Q: Which surface does the nanobody cover? The target is chromodomain-helicase-DNA-binding protein 1-like isoform X1 from Asterias amurensis, possibly just one domain.

Target: MGLPSFFRGVTVSFCDVDDGDLKKLTRYVVAYDGDVSETVDETTTLIDAKEDTSEGQTLLDMKASNPDAVVVSTRWLQDCISKQSHISKENYKL

Starting nanobody: DVQLQASGGGSVQAGGSLRLSCVASQNIDGITVVGWYRQVPGSQRERVALIADDRTFFAGSVEGRFTISRDNAKNSIYLQMNNLKPEDSAVYYCRATGEGSYWGQGTQVTVSS

Predicted complex (target, then binder):
Amino acid sequence: MGLPSFFRGVTVSFCDVDDGDLKKLTRYVVAYDGDVSETVDETTTLIDAKEDTSEGQTLLDMKASNPDAVVVSTRWLQDCISKQSHISKENYKL
Amino acid sequence: DVQLQASGGGSVQAGGSLRLSCVASQNIDGITVVGWYRQVPGSQRERVALIADDRTFFAGSVEGRFTISRDNAKNSIYLQMNNLKPEDSAVYYCRATGEGSYWGQGTQVTVSS
């Protein structure tokens, strides 16, 4: 009955994600004890919907301000949710 | 920037009820997730109850005893707490999450045996 906590200690910021996916993923991140932030620092995981294309302007701006932030595709969140666990970001880095 | 003001805490005996209120400084219609958390000194803040869209979620320890509601017209979030137990004693915080997260200052709930 209790909600899983596999996003505890995880803070994400979204870029280049459409509104429908943004709301859906926000629900899961918060429900599983994570946080969503408008501001980015070295502890923030940037979530970008694009996987293999040129980076969008928003992502480039965020990375320029925070070059050490980890950037992963939305697939990372989706797979964490599907597997109900905190999966390594290593294979999802952009 | 959204400010949240929590109220309604107090002291009650076990088995009693309290209703917590959280008023937002701005319209919360577009806020994706709202909810209540609690914290006992020395412990991590824990989820108590959440509303995400039209779904509600509860910590197992409060399920069946607490209800959560949202009144967008009043920019308010409520937590009805029934059959209170000493283990429910904590500072209760409301939270609203959209593009970022906003937290209330907390309201103390004390349940005596």

A: It covers a target helix carrying K23, T26, R27, V30 and A31, a strand with D35 and V36, and loops holding L3, R8, D33 and E38. The binder's CDR1 and CDR2 face the helix, CDR3 follows the strand, and framework Q44 and R47 meet the loops. Numbering runs sequentially along each chain, without an antibody scheme.

All structures and outcomes here are a model's predictions, plausible but unverified by measurement. Each variant is compared with the template, the best design so far.

Q: What does R95S+S101Y do in CDR3?

A: The calculation disfavors it. In the template, binder R95 forms a salt bridge with target D35 and hydrogen-bonds to the G34 backbone, while binder S101 bonds to D35 and pairs backbones with V36. The variant has no reliable placement, perhaps because both partners of D35 are replaced.

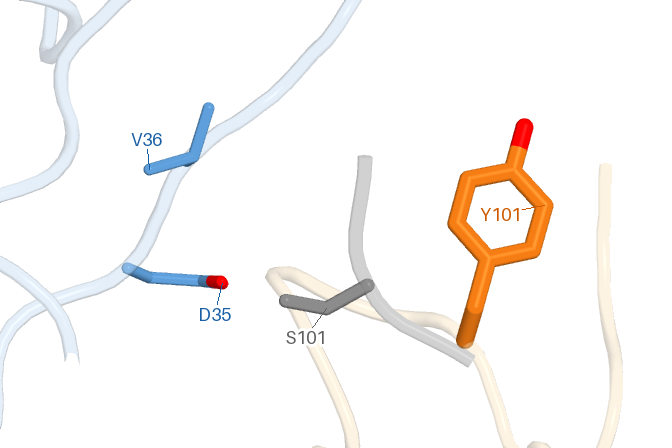
S101Y overlaid on the template's pose near target D35 and V36, with the old side chain gray, the new orange and target residues blue. Here and below, any dashes link polar atoms that lie close in one sampled model; only those that persist from model to model count as bonds in the text.

Q: And T97D+S101I, in the same loop?

A: It is strongly disfavored, with no dependable pose. Binder T97 normally rests against target V30 and V36. Aspartate would bring charge to those nonpolar side chains, and isoleucine lacks the hydroxyl that serine offers target D35.

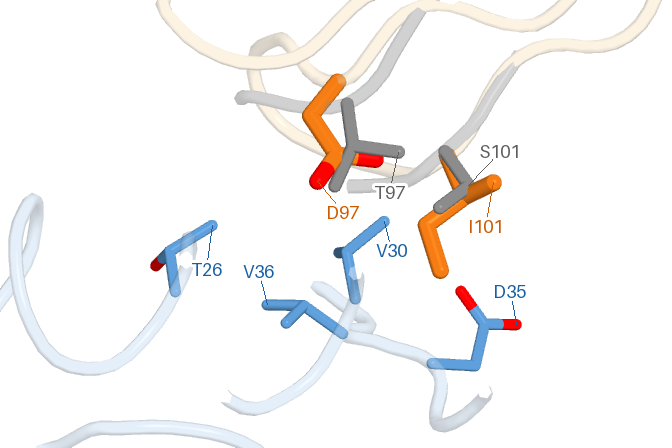
T97D+S101I overlaid on the template's pose near target T26, V30, D35 and V36.

Q: What about T32Q+L50F, in CDR1 and CDR2?

A: The calculation strongly disfavors the pair. Binder T32 lies against target K23 and T26, and binder L50 grazes L3, V30 and A31. Both side chains grow, but the pose becomes too uncertain to show whether crowding is responsible.

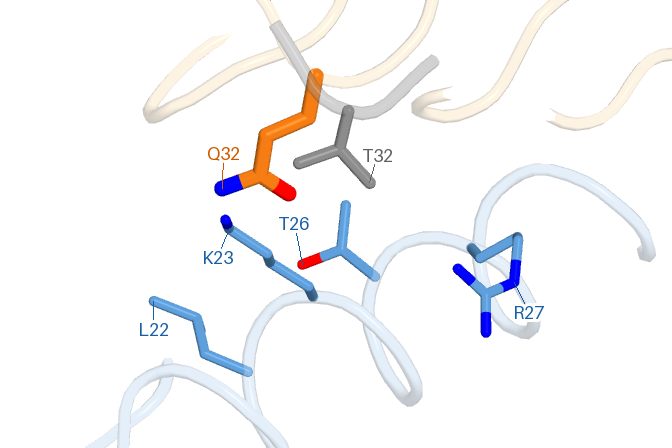
T32Q beside target L22, K23, T26 and R27.

Q: How does V33I+F58Q+G98V fare, with one mutation per CDR?

A: It is disfavored. Binder residue 33 shifts from target R27 and V30 to V30 and A31, Q58 loses a faint touch on M1, and V98 only brushes T26. Binder T97 leaves target V36 as R95 gains V30. No single cause stands out.

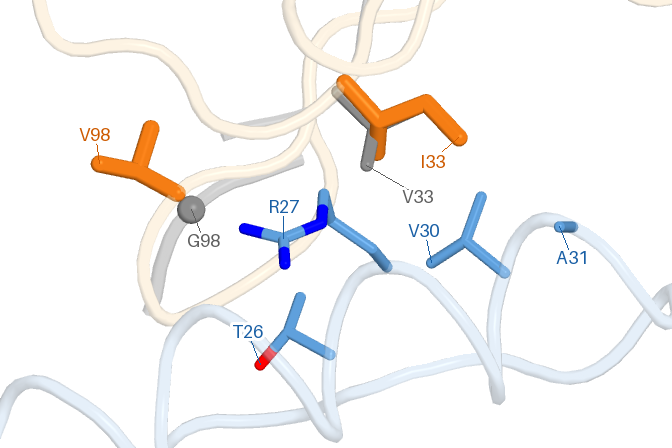
V33I and G98V with target T26, R27, V30 and A31.

Q: What comes of I31Y+F57Y, in CDR1 and CDR2?

A: This variant is favored and becomes the template. Binder Y57 keeps the ring contact with target L3, adds A31 and hydrogen-bonds to R27, although binder D53 loses its salt bridge to R27. Tyrosine plausibly suits this partly nonpolar, partly charged patch. Binder residue 31 has no steady contact before or after, but its contribution cannot be separated.

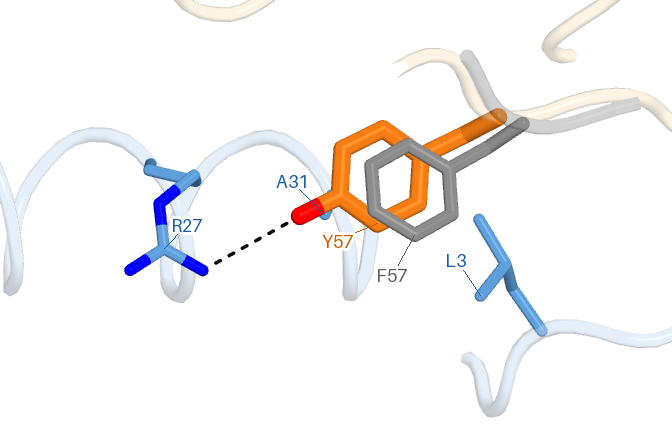
F57Y among target L3, R27 and A31.

Q: Does T97N+G98L in CDR3 help?

A: No, it is heavily disfavored. Binder N97 only skims target V30 and V36, where threonine packed, and L98 merely brushes T26. Binder E99 gains target L22, but Y57 loses its bond to R27. Asparagine may be too polar for the two valines.

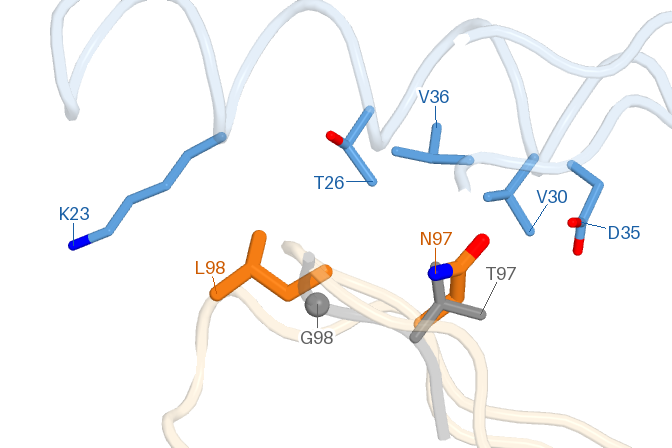
T97N+G98L near target K23, T26, V30, D35 and V36.

Q: What about D29P+E99R+G100R, in CDR1 and CDR3?

A: The calculation favors it, and all three mutations join the template. Binder E99 sat near target E38, acid beside acid. Now R99 lies against target L22 and E38, and R100 packs on E38 where glycine hardly reached. Relieving that repulsion is a likely benefit, while binder P29 makes no steady contact.

Binder R95 also gains target V30. The variant advances despite losing the Y57 bond to target R27, and both the T97 packing and S101 backbone bond with target V36.

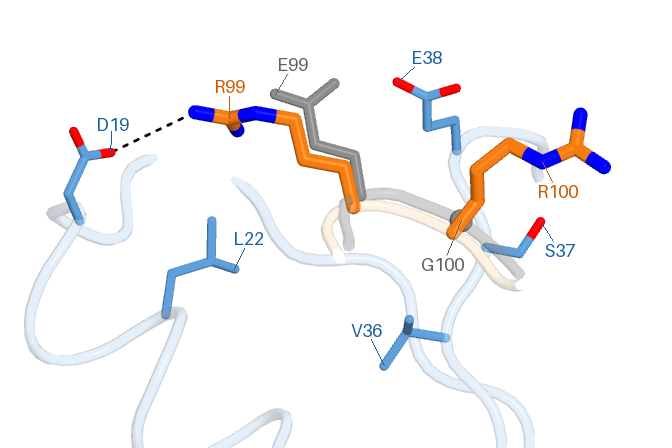
E99R+G100R near target D19, L22, V36, S37 and E38.

Q: How does Y31I+L50F+S101A compare, touching every CDR?

A: It is strongly disfavored. Binder I31 remains without a steady partner, and F50 packs on target L3 and A31. Binder A101 regains the backbone bond to target V36 but cannot hydrogen-bond to D35 as serine did, and R95 leaves V30. The lost hydroxyl may matter, though the larger ring could too.

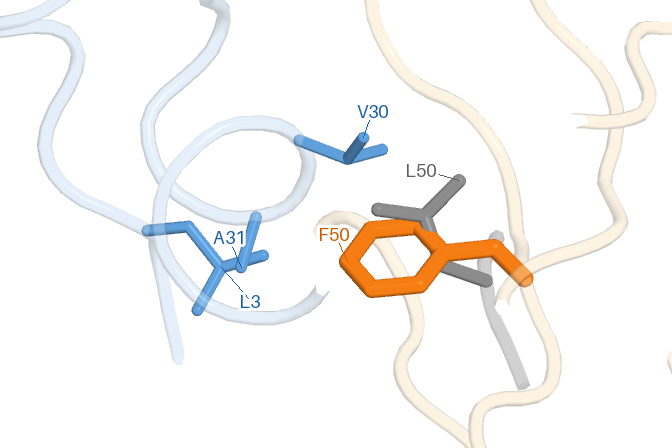
L50F beside target L3, V30 and A31.

Q: And R95P+T97I in CDR3?

A: The calculation disfavors it by a wide margin. Binder I97 keeps target V30, but P95 gives up arginine's hold on V30, G34 and D35. Binder Y31 and V33 gain helix contacts while framework Q44 and R47 lose hydrogen bonds to target R8, P4 and S5, suggesting that the nanobody shifts.

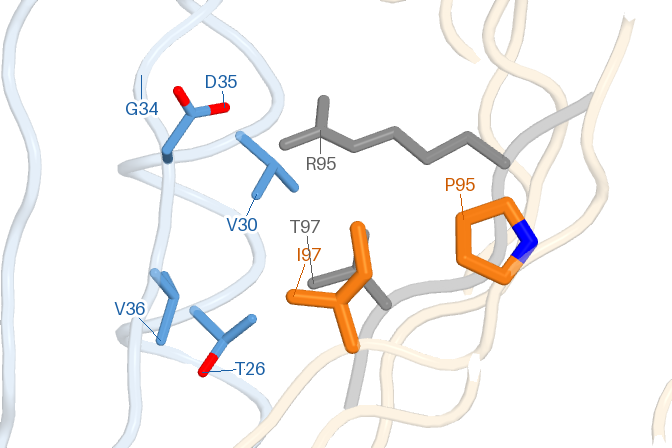
R95P+T97I with target T26, V30, G34, D35 and V36.

Q: What happens with Y31M+Y57I+S101W, spread across the CDRs?

A: It is strongly disfavored, and its placement is unresolved. Binder Y31 has no steady contact to lose, but the variant removes the ring resting on target L3 and puts a bulky tryptophan where serine bonds to D35. Either could be costly.

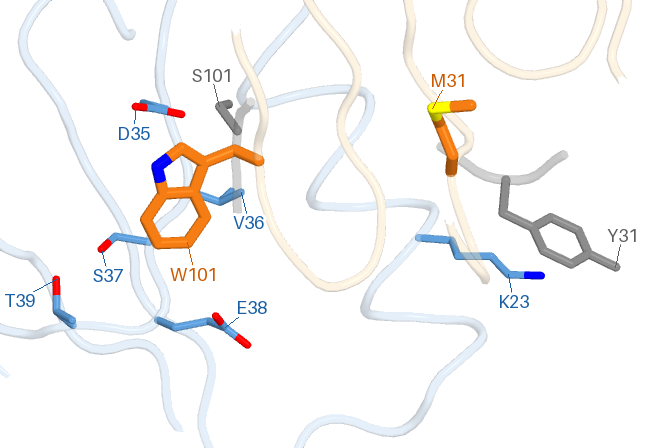
Y31M and S101W overlaid on the template's pose near target K23 and D35 through T39.

Q: What of Y31D+F58L+R95I, again one per CDR?

A: This too is heavily disfavored. Binder D31 gains a salt bridge with target K23, and the backbones of G98 and S101 bond to target T26 and V36. Binder L58 makes no steady contact, and I95 loses all of arginine's. The gains apparently cannot replace the link to target G34 and D35.

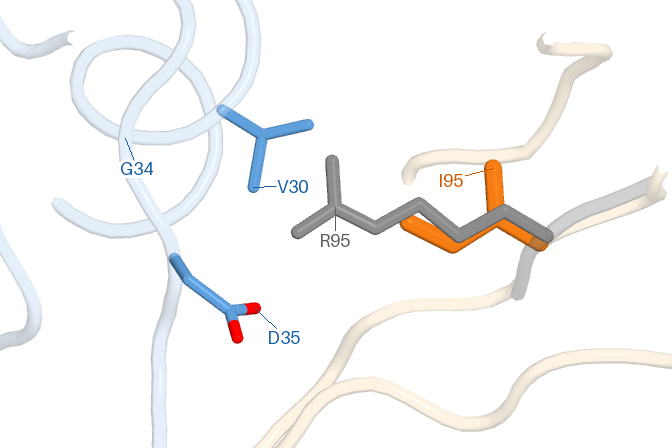
R95I near target V30, G34 and D35.

Q: How about L50A+T97E, in CDR2 and CDR3?

A: The calculation strongly disfavors it and finds no trustworthy pose. Alanine shortens a binder side chain that grazes target V30 and A31, while glutamate replaces the threonine packed on V30. As with T97D, an acid probably suits this nonpolar spot poorly.

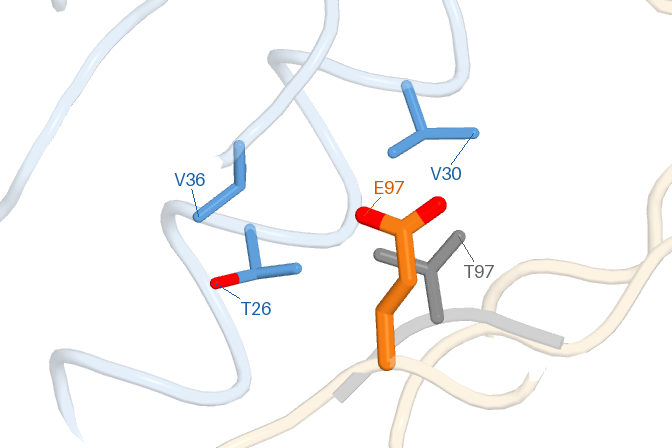
T97E beside target T26, V30 and V36.

Q: And Y57S+R95Q+S101P, in those same loops?

A: It is sharply disfavored, without a settled pose. Serine removes the binder's ring from target L3, glutamine cannot form a salt bridge with D35, and proline has neither a hydroxyl nor a backbone NH to donate. The losses cannot be weighed separately.

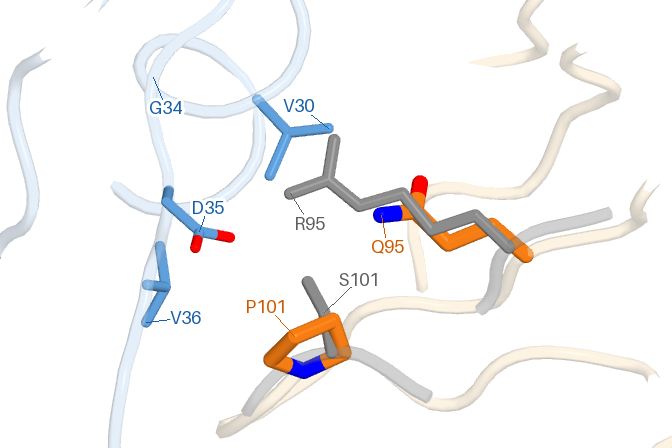
R95Q and S101P with target V30, G34, D35 and V36.

Q: What does L50Y+A52Q do within CDR2?

A: It is disfavored. Binder Y50 packs on target A31. Binder Q52 keeps alanine's contact with target R27, reaches K23, and hydrogen-bonds to R27 and the K23 backbone. Binder V33, T97 and R100 gain packing too, so the contacts do not explain the result.

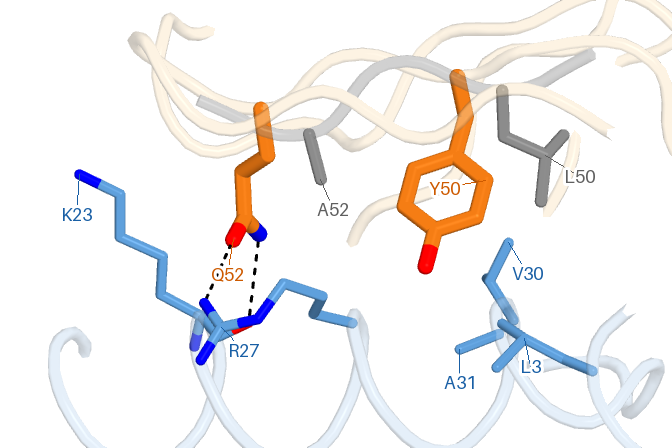
L50Y+A52Q among target L3, K23, R27, V30 and A31.

Q: What about Y31L+D53F, in CDR1 and CDR2?

A: The calculation is about indifferent, so the template stays. Binder residue 31 has no steady contact either way, and F53 only brushes target R27, as aspartate does in this template. Both positions seem to tolerate some change.

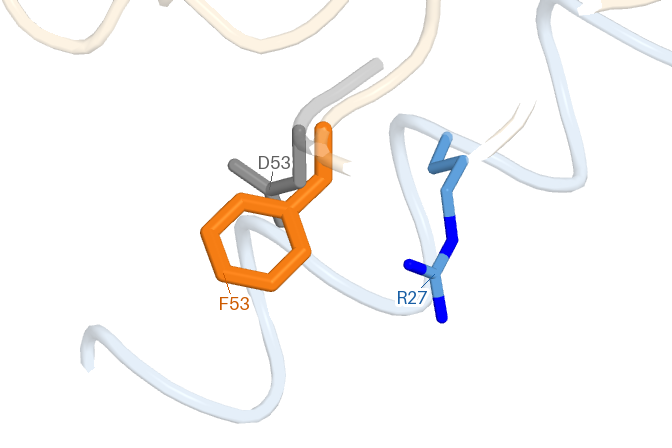
D53F next to target R27.

Q: How does D53N+R100Y fare, in CDR2 and CDR3?

A: It is strongly disfavored. Binder N53 packs on target R27, Y100 covers S37 as well as E38, and S101 regains its backbone bond to V36. Since the previous variant tolerates losing binder D53, the likelier cost is removing positive charge beside target E38.

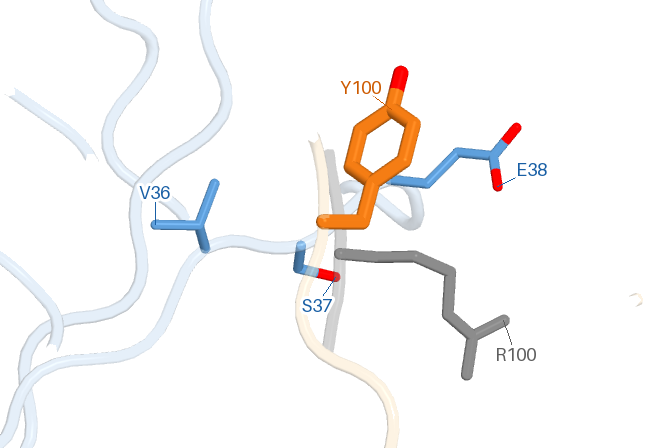
R100Y near target V36, S37 and E38.

Q: And G30D+A52I+G98Y, with a mutation in each CDR?

A: The calculation favors it, making it the new template. Binder I52 keeps target R27 and extends to A31, plausibly a good nonpolar fit against the helix. Binder D30 has no steady contact, and Y98 only grazes target T26. Binder R55 no longer sits near the like-charged target R27, while R47 loses its hydrogen bond to S5. The credit belongs to the set.

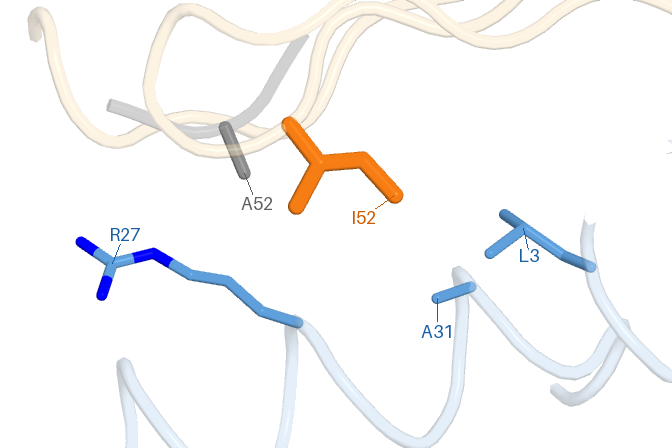
A52I beside target L3, R27 and A31.

Q: What does L50R+D53S+F58Y do in CDR2?

A: It is strongly disfavored, with no convincing pose. The original binder residues only brush the target, L50 at L3, D53 at R27 and F58 at M1 and G2. Placing arginine in the nonpolar surroundings of position 50 is a possible cause.

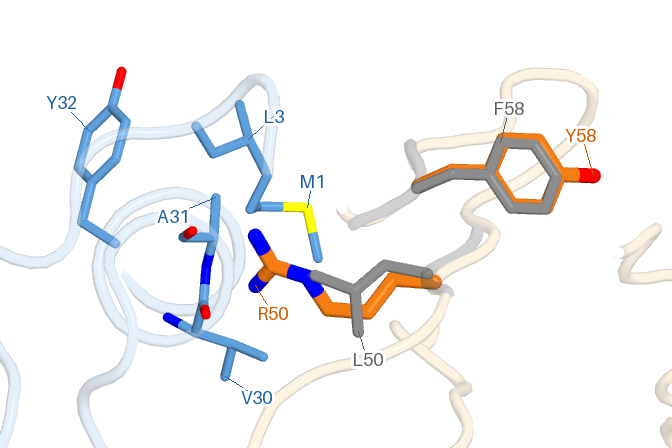
L50R and F58Y overlaid on the template's pose near target M1, L3, V30, A31 and Y32.

Q: Which design is best overall?

A: The template carrying D29P+G30D+I31Y+A52I+F57Y+G98Y+E99R+G100R, which the calculation strongly favors over the start.

Final nanobody: DVQLQASGGGSVQAGGSLRLSCVASQNIPDYTVVGWYRQVPGSQRERVALIIDDRTYFAGSVEGRFTISRDNAKNSIYLQMNNLKPEDSAVYYCRATYRRSYWGQGTQVTVSS

Its interface is predicted with confidence. In this complex, binder Y31 rests on target K23, and binder R99 forms a salt bridge with target D19.

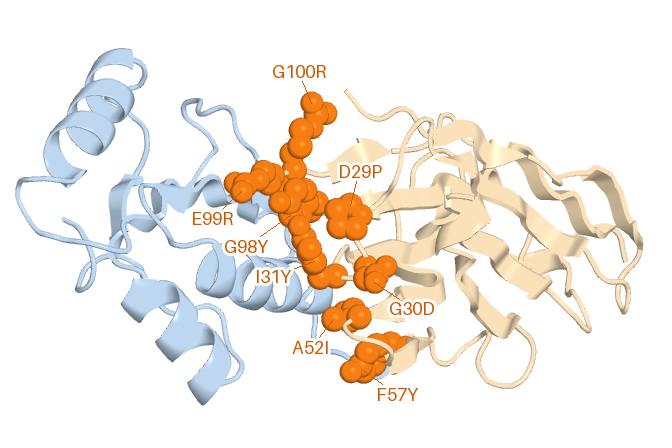
The whole final complex, with the target pale blue, the binder pale orange and side chains that differ from the start as orange spheres.

Q: What does this target want from a binder?

A: The predictions favor positive charge along the target's acidic edge: binder R95 at D35, R99 near D19 and R100 at E38, with the small hydroxyl of S101 also serving D35. On the helix they favor compact packing, with binder V33 and T97 on target V30 and I52 on R27 and A31. Binder Y57 supplies a ring for target L3. Framework R47 and Q44, never varied, hold target D33 and R8.

Every variant replacing binder L50, R95, T97 or S101 is disfavored, although mutations always come in groups, so individual roles are inferred. The predictions argue against acids facing target V30 or E38, and against giving up the side-chain bonds to D35 for added contacts elsewhere.